A binder for this site on Daro_0503, a bacterial protein of the UPF0102 family, has to deal with mixed chemistry in a small area. A helix displays leucines next to a glutamine and a histidine, neighboring strands contribute nonpolar side chains, and the surrounding loops carry aspartates, a lysine and exposed backbone. The problem is to cover the greasy parts without stranding polar groups that would otherwise be in water. The binder here is a nanobody of 123 residues. Every binding outcome below, like every structure, comes from a predictive model and has not been measured.

Target sequence: MQVKANDTTTARGREAEDRAARHLERGGLRVVERNFRIRGGEIDLICRDGKGLVFVEVRQRSRSDFGGAGASITAGKRRRIVLAAQHYLLGKPDCDCRFDCVLIDGEQLEWIKHAFSADD

Starting nanobody: QVQLVESGGGLVQAGGSLRLSCAASESISSFVAIGWFRQAPGPEREFVATIFWLTGLTYYRNSVKGRFTISRDNAKNTVYLQMNNMKPEDTAVYYCAASRGLTIRRPSSFAYWGQGTQVTVSS

Computed backbone of the complex, before any changes:
């Protein structure tokens, strides 16, 4: 069972995404895509908020991290998310878009609406 | 303050071609998208085409798809609209506009506008 270390990390990541997705849906969003990837970018969750789209980054703090779950999304990561969002919008009707973040710190979960803008 | 300046408008016969340019006074890298809108007589500006600056991805109004091409020249801070097989209904004032967001087809989503250039297509 030599994949246990990777399984543990992947399982924690998958669990965090599942918790985020359930929280967002209880909050009125509908999850329409997970783990959308392109060359050079990725988005953890894509949701509908009525006719609008919400691109969500899910972040979690590990027990070994002393930077806290509130560490900001880096400029490089924001650029990758925006790039992926631009590709997701190909061929789709124009709609309002925003970027949210779900921060998970142990048992605590915080949903930050409008965490950053496309031009950040 | 960024300023957008359109050029290349004029009179063209139906079936002809025209190329519009939109030059920015400063680097456009601070914007997400640059677009072309047009206004015929009447109150509304209608979406024509938009390009995302970073990726080069393009979007078109259906009625111009295949006839118009939006492109960019990053070194010159310039966006172009090549208009081929032009029709009388393409007659309008054409505006260049810049957006900081991902909503790229509605005029209200664009914060910066040029002064416009007249395009007239004679039948």
């Amino acid at each position: 069972m030599q994949v246990k270390a990777n399984d543990t990390t992947t399982a924690r990541g998958r669990e965090a995404e599942d918790r985020a997705a359930r929280h967002l849906e209880r909050g009125g969003l509908r999850v329409v895509e997970r783990n959308f990837r392109i060359r050079g970018g990725e988005i953890d969750l894509i949701c509908r908020d009525g006719k609008g789209l919400v691109f969500v980054e899910v972040r979690q703090r590990s027990r070994s991290d002393f930077g806290g779950a509130g560490a900001s999304i880096t400029a490089g990561k924001r650029r990758r998310i925006v790039l992926a969002a631009q590709h997701y919008l190909l061929g789709k009707p124009d709609c309002d878009c925003r970027f949210d973040c779900v921060l998970i710190d142990g048992e605590q979960l915080e949903w930050i609406k409008h965490a950053f803008s496309a031009d950040d | 303050q960024v300023q957008l300046v359109e050029s290349g408008g004029g009179l063209v016969q139906a079936g002809g071609s025209l190329r519009l340019s939109c030059a920015a006074s400063e680097s456009i890298s601070s914007f997400v998208a640059i677009g072309w809108f047009r206004q015929a007589p009447g109150p509304e500006r209608e979406f024509v085409a938009t390009i995302f600056w970073l990726t080069g991805l393009t979007y078109y109004r259906n009625s111009v798809k295949g006839r118009f091409t939006i492109s960019r020249d990053n070194a010159k801070n310039t966006v172009y609209l090549q208009m081929n097989n032009m029709k009388p209904e393409d007659t309008a004032v054409y505006y260049c506009a810049a957006s900081r967001g991902l909503t790229i087809r509605r005029p209200s989503s664009f914060a910066y506008w040029g002064q416009g250039t007249q395009v007239t297509v004679s039948s």

Residues are numbered sequentially along each chain, with no antibody numbering scheme. In the starting model, the nanobody's CDR2 lies along the target's helix, from Leu83 to Leu90. CDR3 reaches the target's strands and follows its loop from Asp94 to Asp96, while the binder's Val32, in CDR1, rests against the target's Ala118 and Asp119. Each mutant is made from the best design so far and compared with it, and all mutations are in the binder.

The double mutant G101R and R106Y, both in CDR3, is predicted to bind worse than the starting design. Before the change, the binder's Gly101 only grazes the target's Ala118, and its Arg106 forms a salt bridge with the target's Asp96. The mutant has no reliably placed complex, so its contacts cannot be read. It puts a long, charged side chain where there was none and also removes an ion pair. Either could be costly, and this mutant cannot separate them.

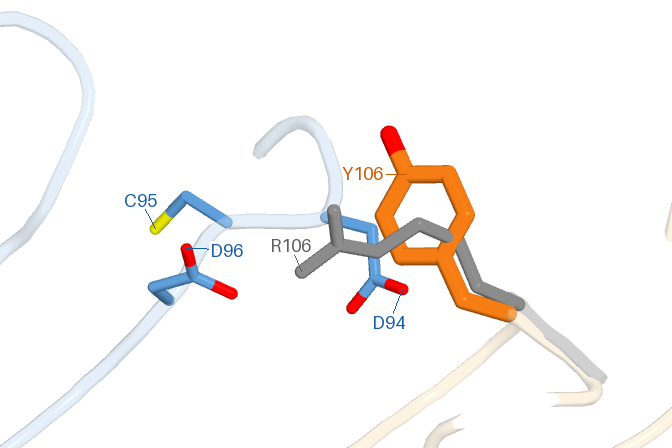
R106Y near the target's Asp94, Cys95 and Asp96, with the mutant laid onto the earlier pose, the old side chain in gray, the new one in orange and target residues in blue. Here and below, any dashes link polar atoms that lie close in one sampled model; a bond that most other predictions lack is treated as absent in the text.

R106Y alone is also predicted to bind worse, and again the model cannot settle on a binding mode. Tyrosine can donate a hydrogen bond, but it has no positive charge to offer the target's Asp96, which is a likely reason for the loss. This mutation is enough to do harm without G101R, whose own effect remains unknown.

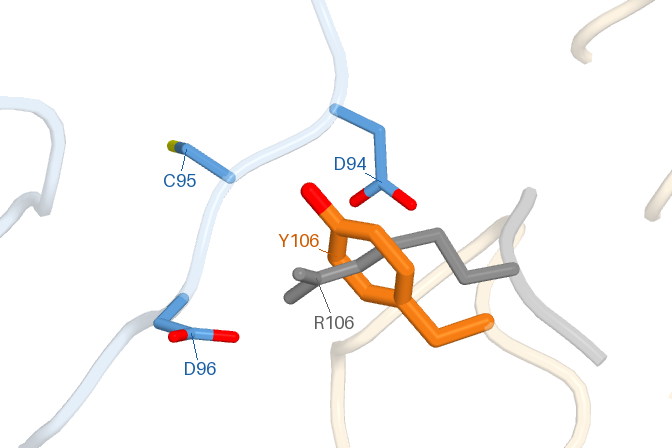
R106Y beside the target's Asp94, Cys95 and Asp96.

With L102D, in CDR3, the nanobody is predicted to bind worse. The binder's Leu102 sits among the target's Leu89, Cys97, Phe99 and Ala118, a nonpolar patch where helix, strand and loop come together. The aspartate mutant cannot be positioned with confidence. A carboxylate is expensive to strip of water, and these side chains offer it little in return.

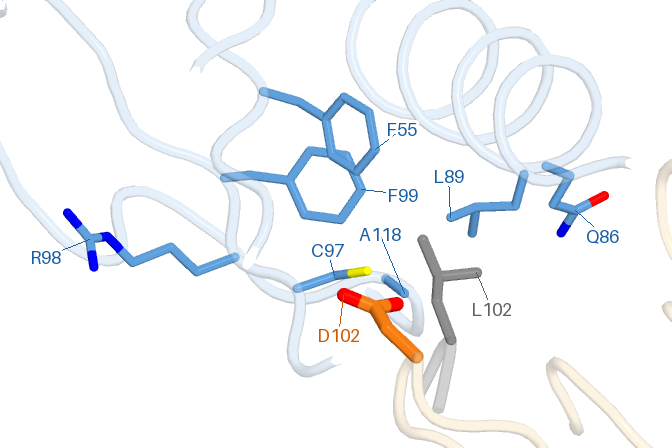
L102D, laid onto the earlier pose, among target residues including Leu89, Cys97, Phe99 and Ala118.

R106P is predicted to bind worse, and its placement on the target is uncertain. Proline cannot replace the salt bridge between the binder's arginine and the target's Asp96. It also lacks a backbone NH and restricts the shape of CDR3, although the charge loss it shares with tyrosine may be explanation enough.

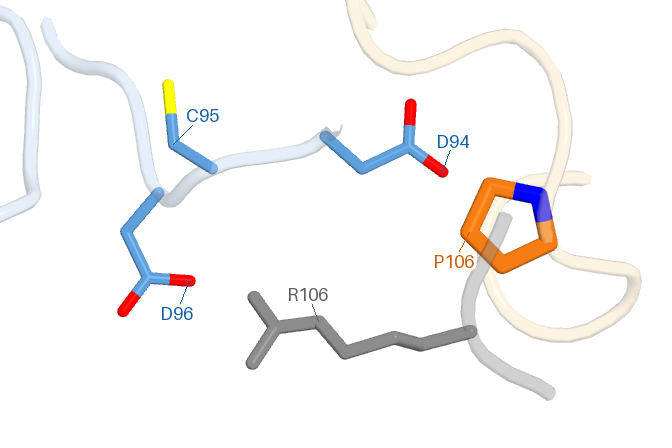
R106P next to the target's Asp94, Cys95 and Asp96.

In CDR2, F52V gives a nanobody that is predicted to bind worse. The binder's Phe52 lies against Gln86 on the target's helix, and with valine no dependable complex emerges. Valine is still hydrophobic, but it is short and has no flat face to lay against a glutamine, so the ring's reach or shape probably matters.

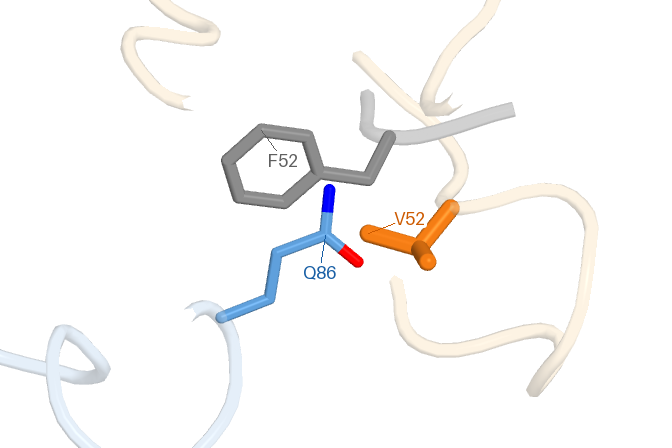
F52V beside the target's Gln86.

Even the conservative L57I, also in CDR2, is predicted to bind worse. The binder's Leu57 nestles against the target's Gln86, His87 and Leu90, whereas the isoleucine mutant has no well-defined docking arrangement. The two side chains have the same atoms, but isoleucine branches closer to the backbone. This suggests that the helix surface selects for shape as well as hydrophobicity.

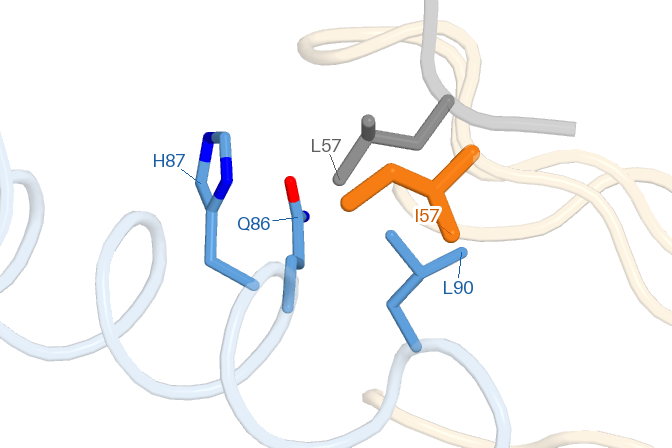
L57I facing the target's Gln86, His87 and Leu90.

L102N is predicted to bind worse too, and the model is unsure where the mutant sits. Asparagine is close to leucine in size and carries no charge, yet it brings a polar amide to the patch around the target's Leu89, Cys97 and Phe99. Taken with the aspartate result, this points to polarity in general as the trouble, beyond negative charge alone.

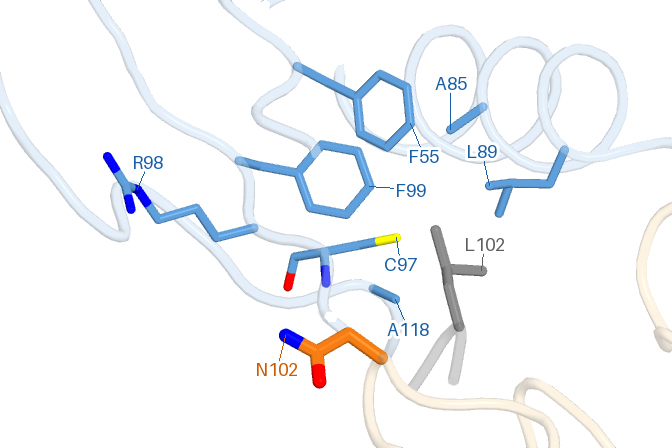
L102N, laid onto the earlier pose, with target residues including Leu89, Cys97, Phe99 and Ala118.

The CDR3 mutant R105Q is predicted to bind far better and becomes the best design so far. Like the arginine before it, the binder's Gln105 lies against the target's Asp94 and hydrogen bonds to it through the backbone. The new contacts appear elsewhere: the binder's Leu54 meets the target's Leu83, Thr55 presses against Gln86, and Thr103 against Cys95. The arginine had no salt bridge to lose, and removing its charge may ease repulsion from the target's nearby Lys92 and let the interface close up. That is an inference, since the contacts at position 105 do not themselves account for the gain.

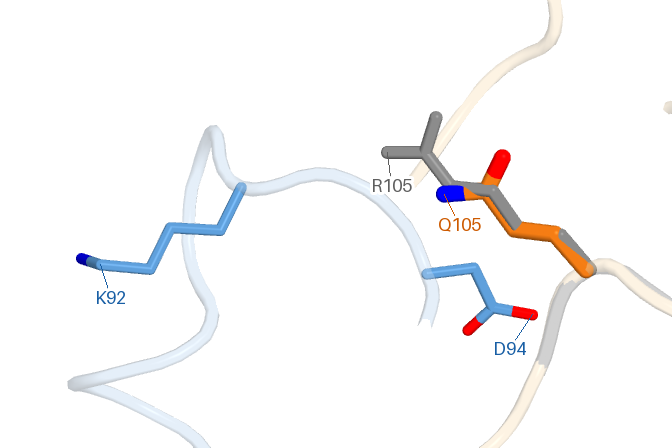
R105Q near the target's Lys92 and Asp94.

Made on this new background, F52I is predicted to bind far worse. The contact between the binder's Phe52 and the target's Gln86 gives way to a complex too uncertain to interpret. Isoleucine is larger than valine but is likewise branched and not aromatic, so a little more aliphatic bulk apparently cannot stand in for the ring.

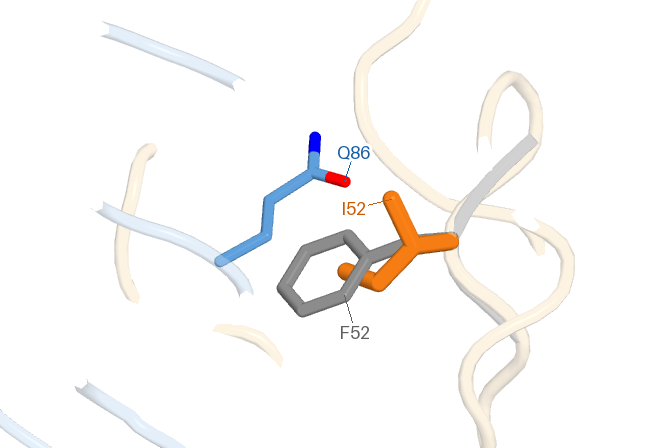
F52I, laid onto the earlier pose, beside the target's Gln86.

Combining F52M with L57G yields a mutant that is predicted to bind far worse and has no trustworthy orientation on the target. Methionine trades the ring against the target's Gln86 for a flexible chain, and glycine removes the side chain that covered Gln86, His87 and Leu90. Both positions have proved sensitive, so the loss cannot be assigned to one of them.

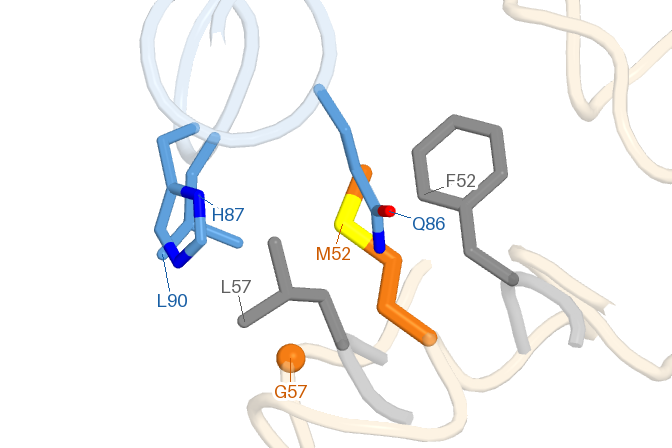
F52M and L57G along the target's Gln86, His87 and Leu90.

R106K keeps the positive charge but is predicted to bind worse. In the best design so far, the binder's Arg106 forms salt bridges with the target's Asp94 and Asp96, plus a backbone hydrogen bond to Asp94. Lysine touches Asp94 and pairs with it, but loses Asp96 and the backbone bond, and the nanobody shifts. The binder's Phe52 picks up the target's Leu83, His87 and Leu90, while Val32 leaves Ala118 and Asp119, and Thr55 loses its hydrogen bond to Gln86. Arginine's broad guanidinium group seems able to span the aspartates in a way that lysine's single amine cannot.

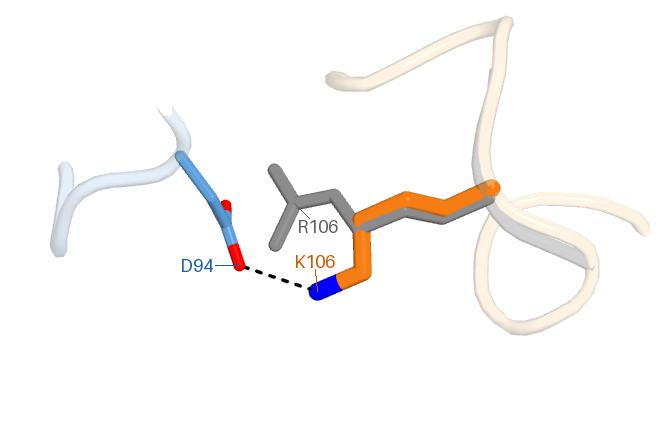
R106K at the target's Asp94, with the old binder laid onto the new pose.

The CDR2 pair L54N and T55S is predicted to bind better, and both mutations are carried forward with R105Q. The binder's Leu54 had touched the target's Leu83, while Asn54 hydrogen bonds to Gln86. Ser55 keeps the hydrogen bond that threonine made to Gln86 but gives up its packing against that residue and Leu83. Small polar groups around the glutamine's amide may be worth more here than nonpolar contact with Leu83, though neither mutation is tested alone.

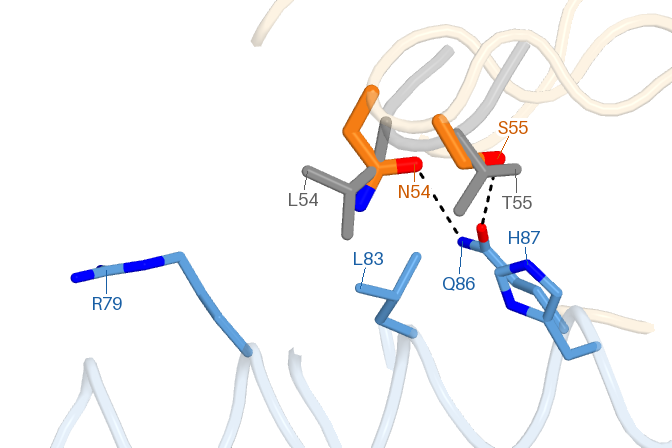
L54N and T55S near the target's Arg79, Leu83, Gln86 and His87.

With Q105K, the design is predicted to bind worse. The binder's Lys105 keeps the same backbone hydrogen bond and the same contact with the target's Asp94, so the contacts do not explain the difference. Lysine and arginine both fare less well than glutamine, however, and neither forms a salt bridge here. This fits the idea that positive charge is unwelcome near the target's Lys92.

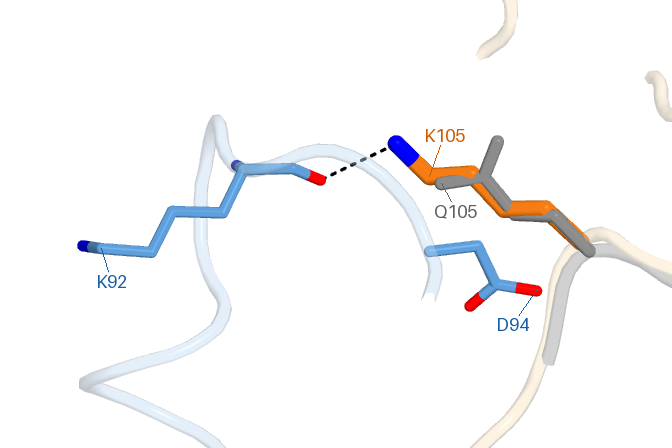
Q105K near the target's Lys92 and Asp94.

L102F together with R106K is predicted to bind far worse, and the model finds no convincing way to seat it. Phenylalanine is nonpolar, but it may be too bulky for the space that leucine fills between the target's Leu89, Cys97, Phe99 and Ala118. Because R106K was already unfavorable alone, and had linked less fully to the target's aspartates, the ring's share of the loss is uncertain.

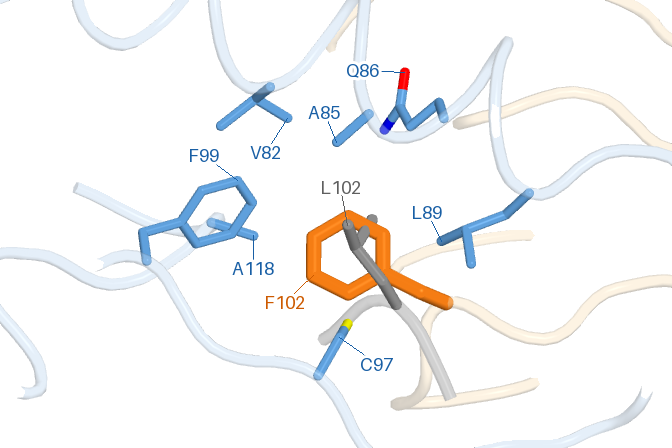
L102F among target residues including Leu89, Cys97, Phe99 and Ala118.

Y59F, in CDR2, is predicted to bind better and joins the best design so far. The binder's Tyr59 had hydrogen bonded to the backbone of the target's Gln86 and leaned on Leu90. Phe59 gives up that bond and lies against both Leu89 and Leu90. A hydroxyl must shed water to make a buried hydrogen bond, so its net benefit can be small, and here a plain ring appears to suit the leucines better.

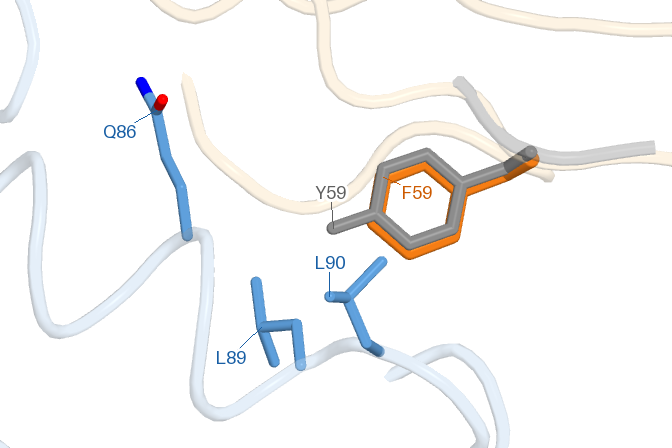
Y59F beside the target's Gln86, Leu89 and Leu90.

The neighboring mutation L57F is predicted to bind far worse. Where the binder's leucine fitted against the target's Gln86, His87 and Leu90, phenylalanine leaves the complex without a dependable geometry. A rigid ring may crowd the helix. As isoleucine was also unfavorable, the likeliest reading is that this spot is matched to leucine's particular shape.

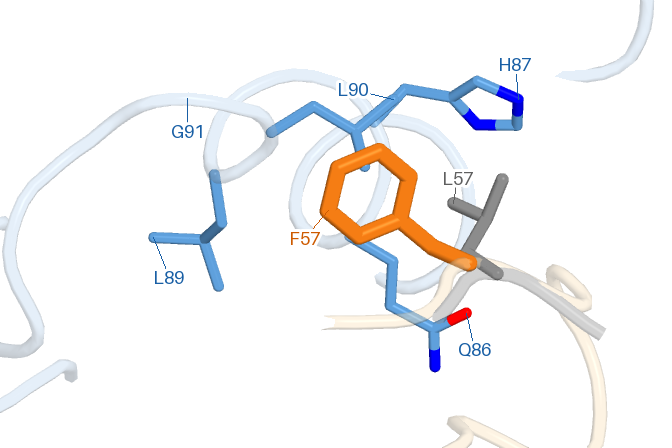
L57F, laid onto the earlier pose, with target residues including Gln86, His87 and Leu90.

R100K, in CDR3, is predicted to bind about as well as the best design so far and is not kept. The binder's Lys100 still touches the target's Asp119 but lacks arginine's salt bridge to it. That ion pair seems to contribute little, perhaps because Asp119 lies near the chain's end, where water can compete for it.

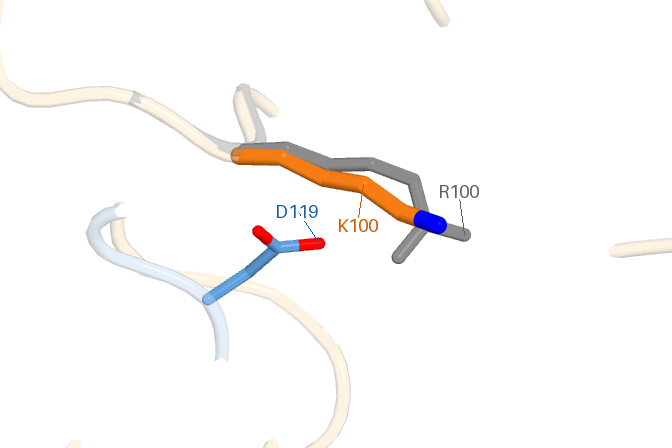
R100K beside the target's Asp119.

The best design overall carries L54N, T55S, Y59F and R105Q. It is predicted to bind far better than the starting nanobody, and its interface is modelled with confidence. In this model the binder's Ser55 still hydrogen bonds to the target's Gln86, but the bond from Asn54 no longer appears.

Final nanobody: QVQLVESGGGLVQAGGSLRLSCAASESISSFVAIGWFRQAPGPEREFVATIFWNSGLTFYRNSVKGRFTISRDNAKNTVYLQMNNMKPEDTAVYYCAASRGLTIQRPSSFAYWGQGTQVTVSS

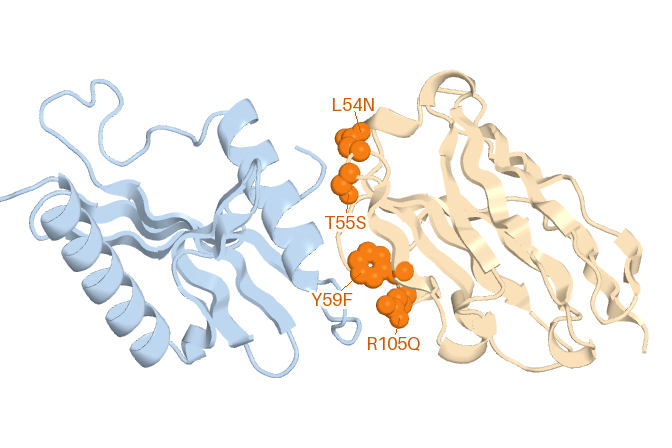
The final complex, with the target in pale blue, the binder in pale orange and the side chains that differ from the start as orange spheres.

For this target, the predictions favor closely fitted nonpolar side chains flanked by specific polar contacts. Along the target's helix, they favor binder residues Phe52 against Gln86, Leu57 against Gln86, His87 and Leu90, and Phe59 over Leu89 and Leu90, with small polar residues at 54 and 55 supported as a pair. Binder position 102 calls for leucine in the patch around the target's Cys97 and Phe99. At the target's acidic loop, the preferred arrangement has binder residues 103 to 106 making hydrogen bonds that involve the backbone, a neutral glutamine at 105, and an arginine at 106 reaching Asp94 and Asp96. Position 100 accepts arginine or lysine. The predictions argue against polar groups at 102, smaller aliphatic residues at 52, a reshaped or larger side chain at 57, positive charge at 105 and giving up the arginine at 106, even for lysine.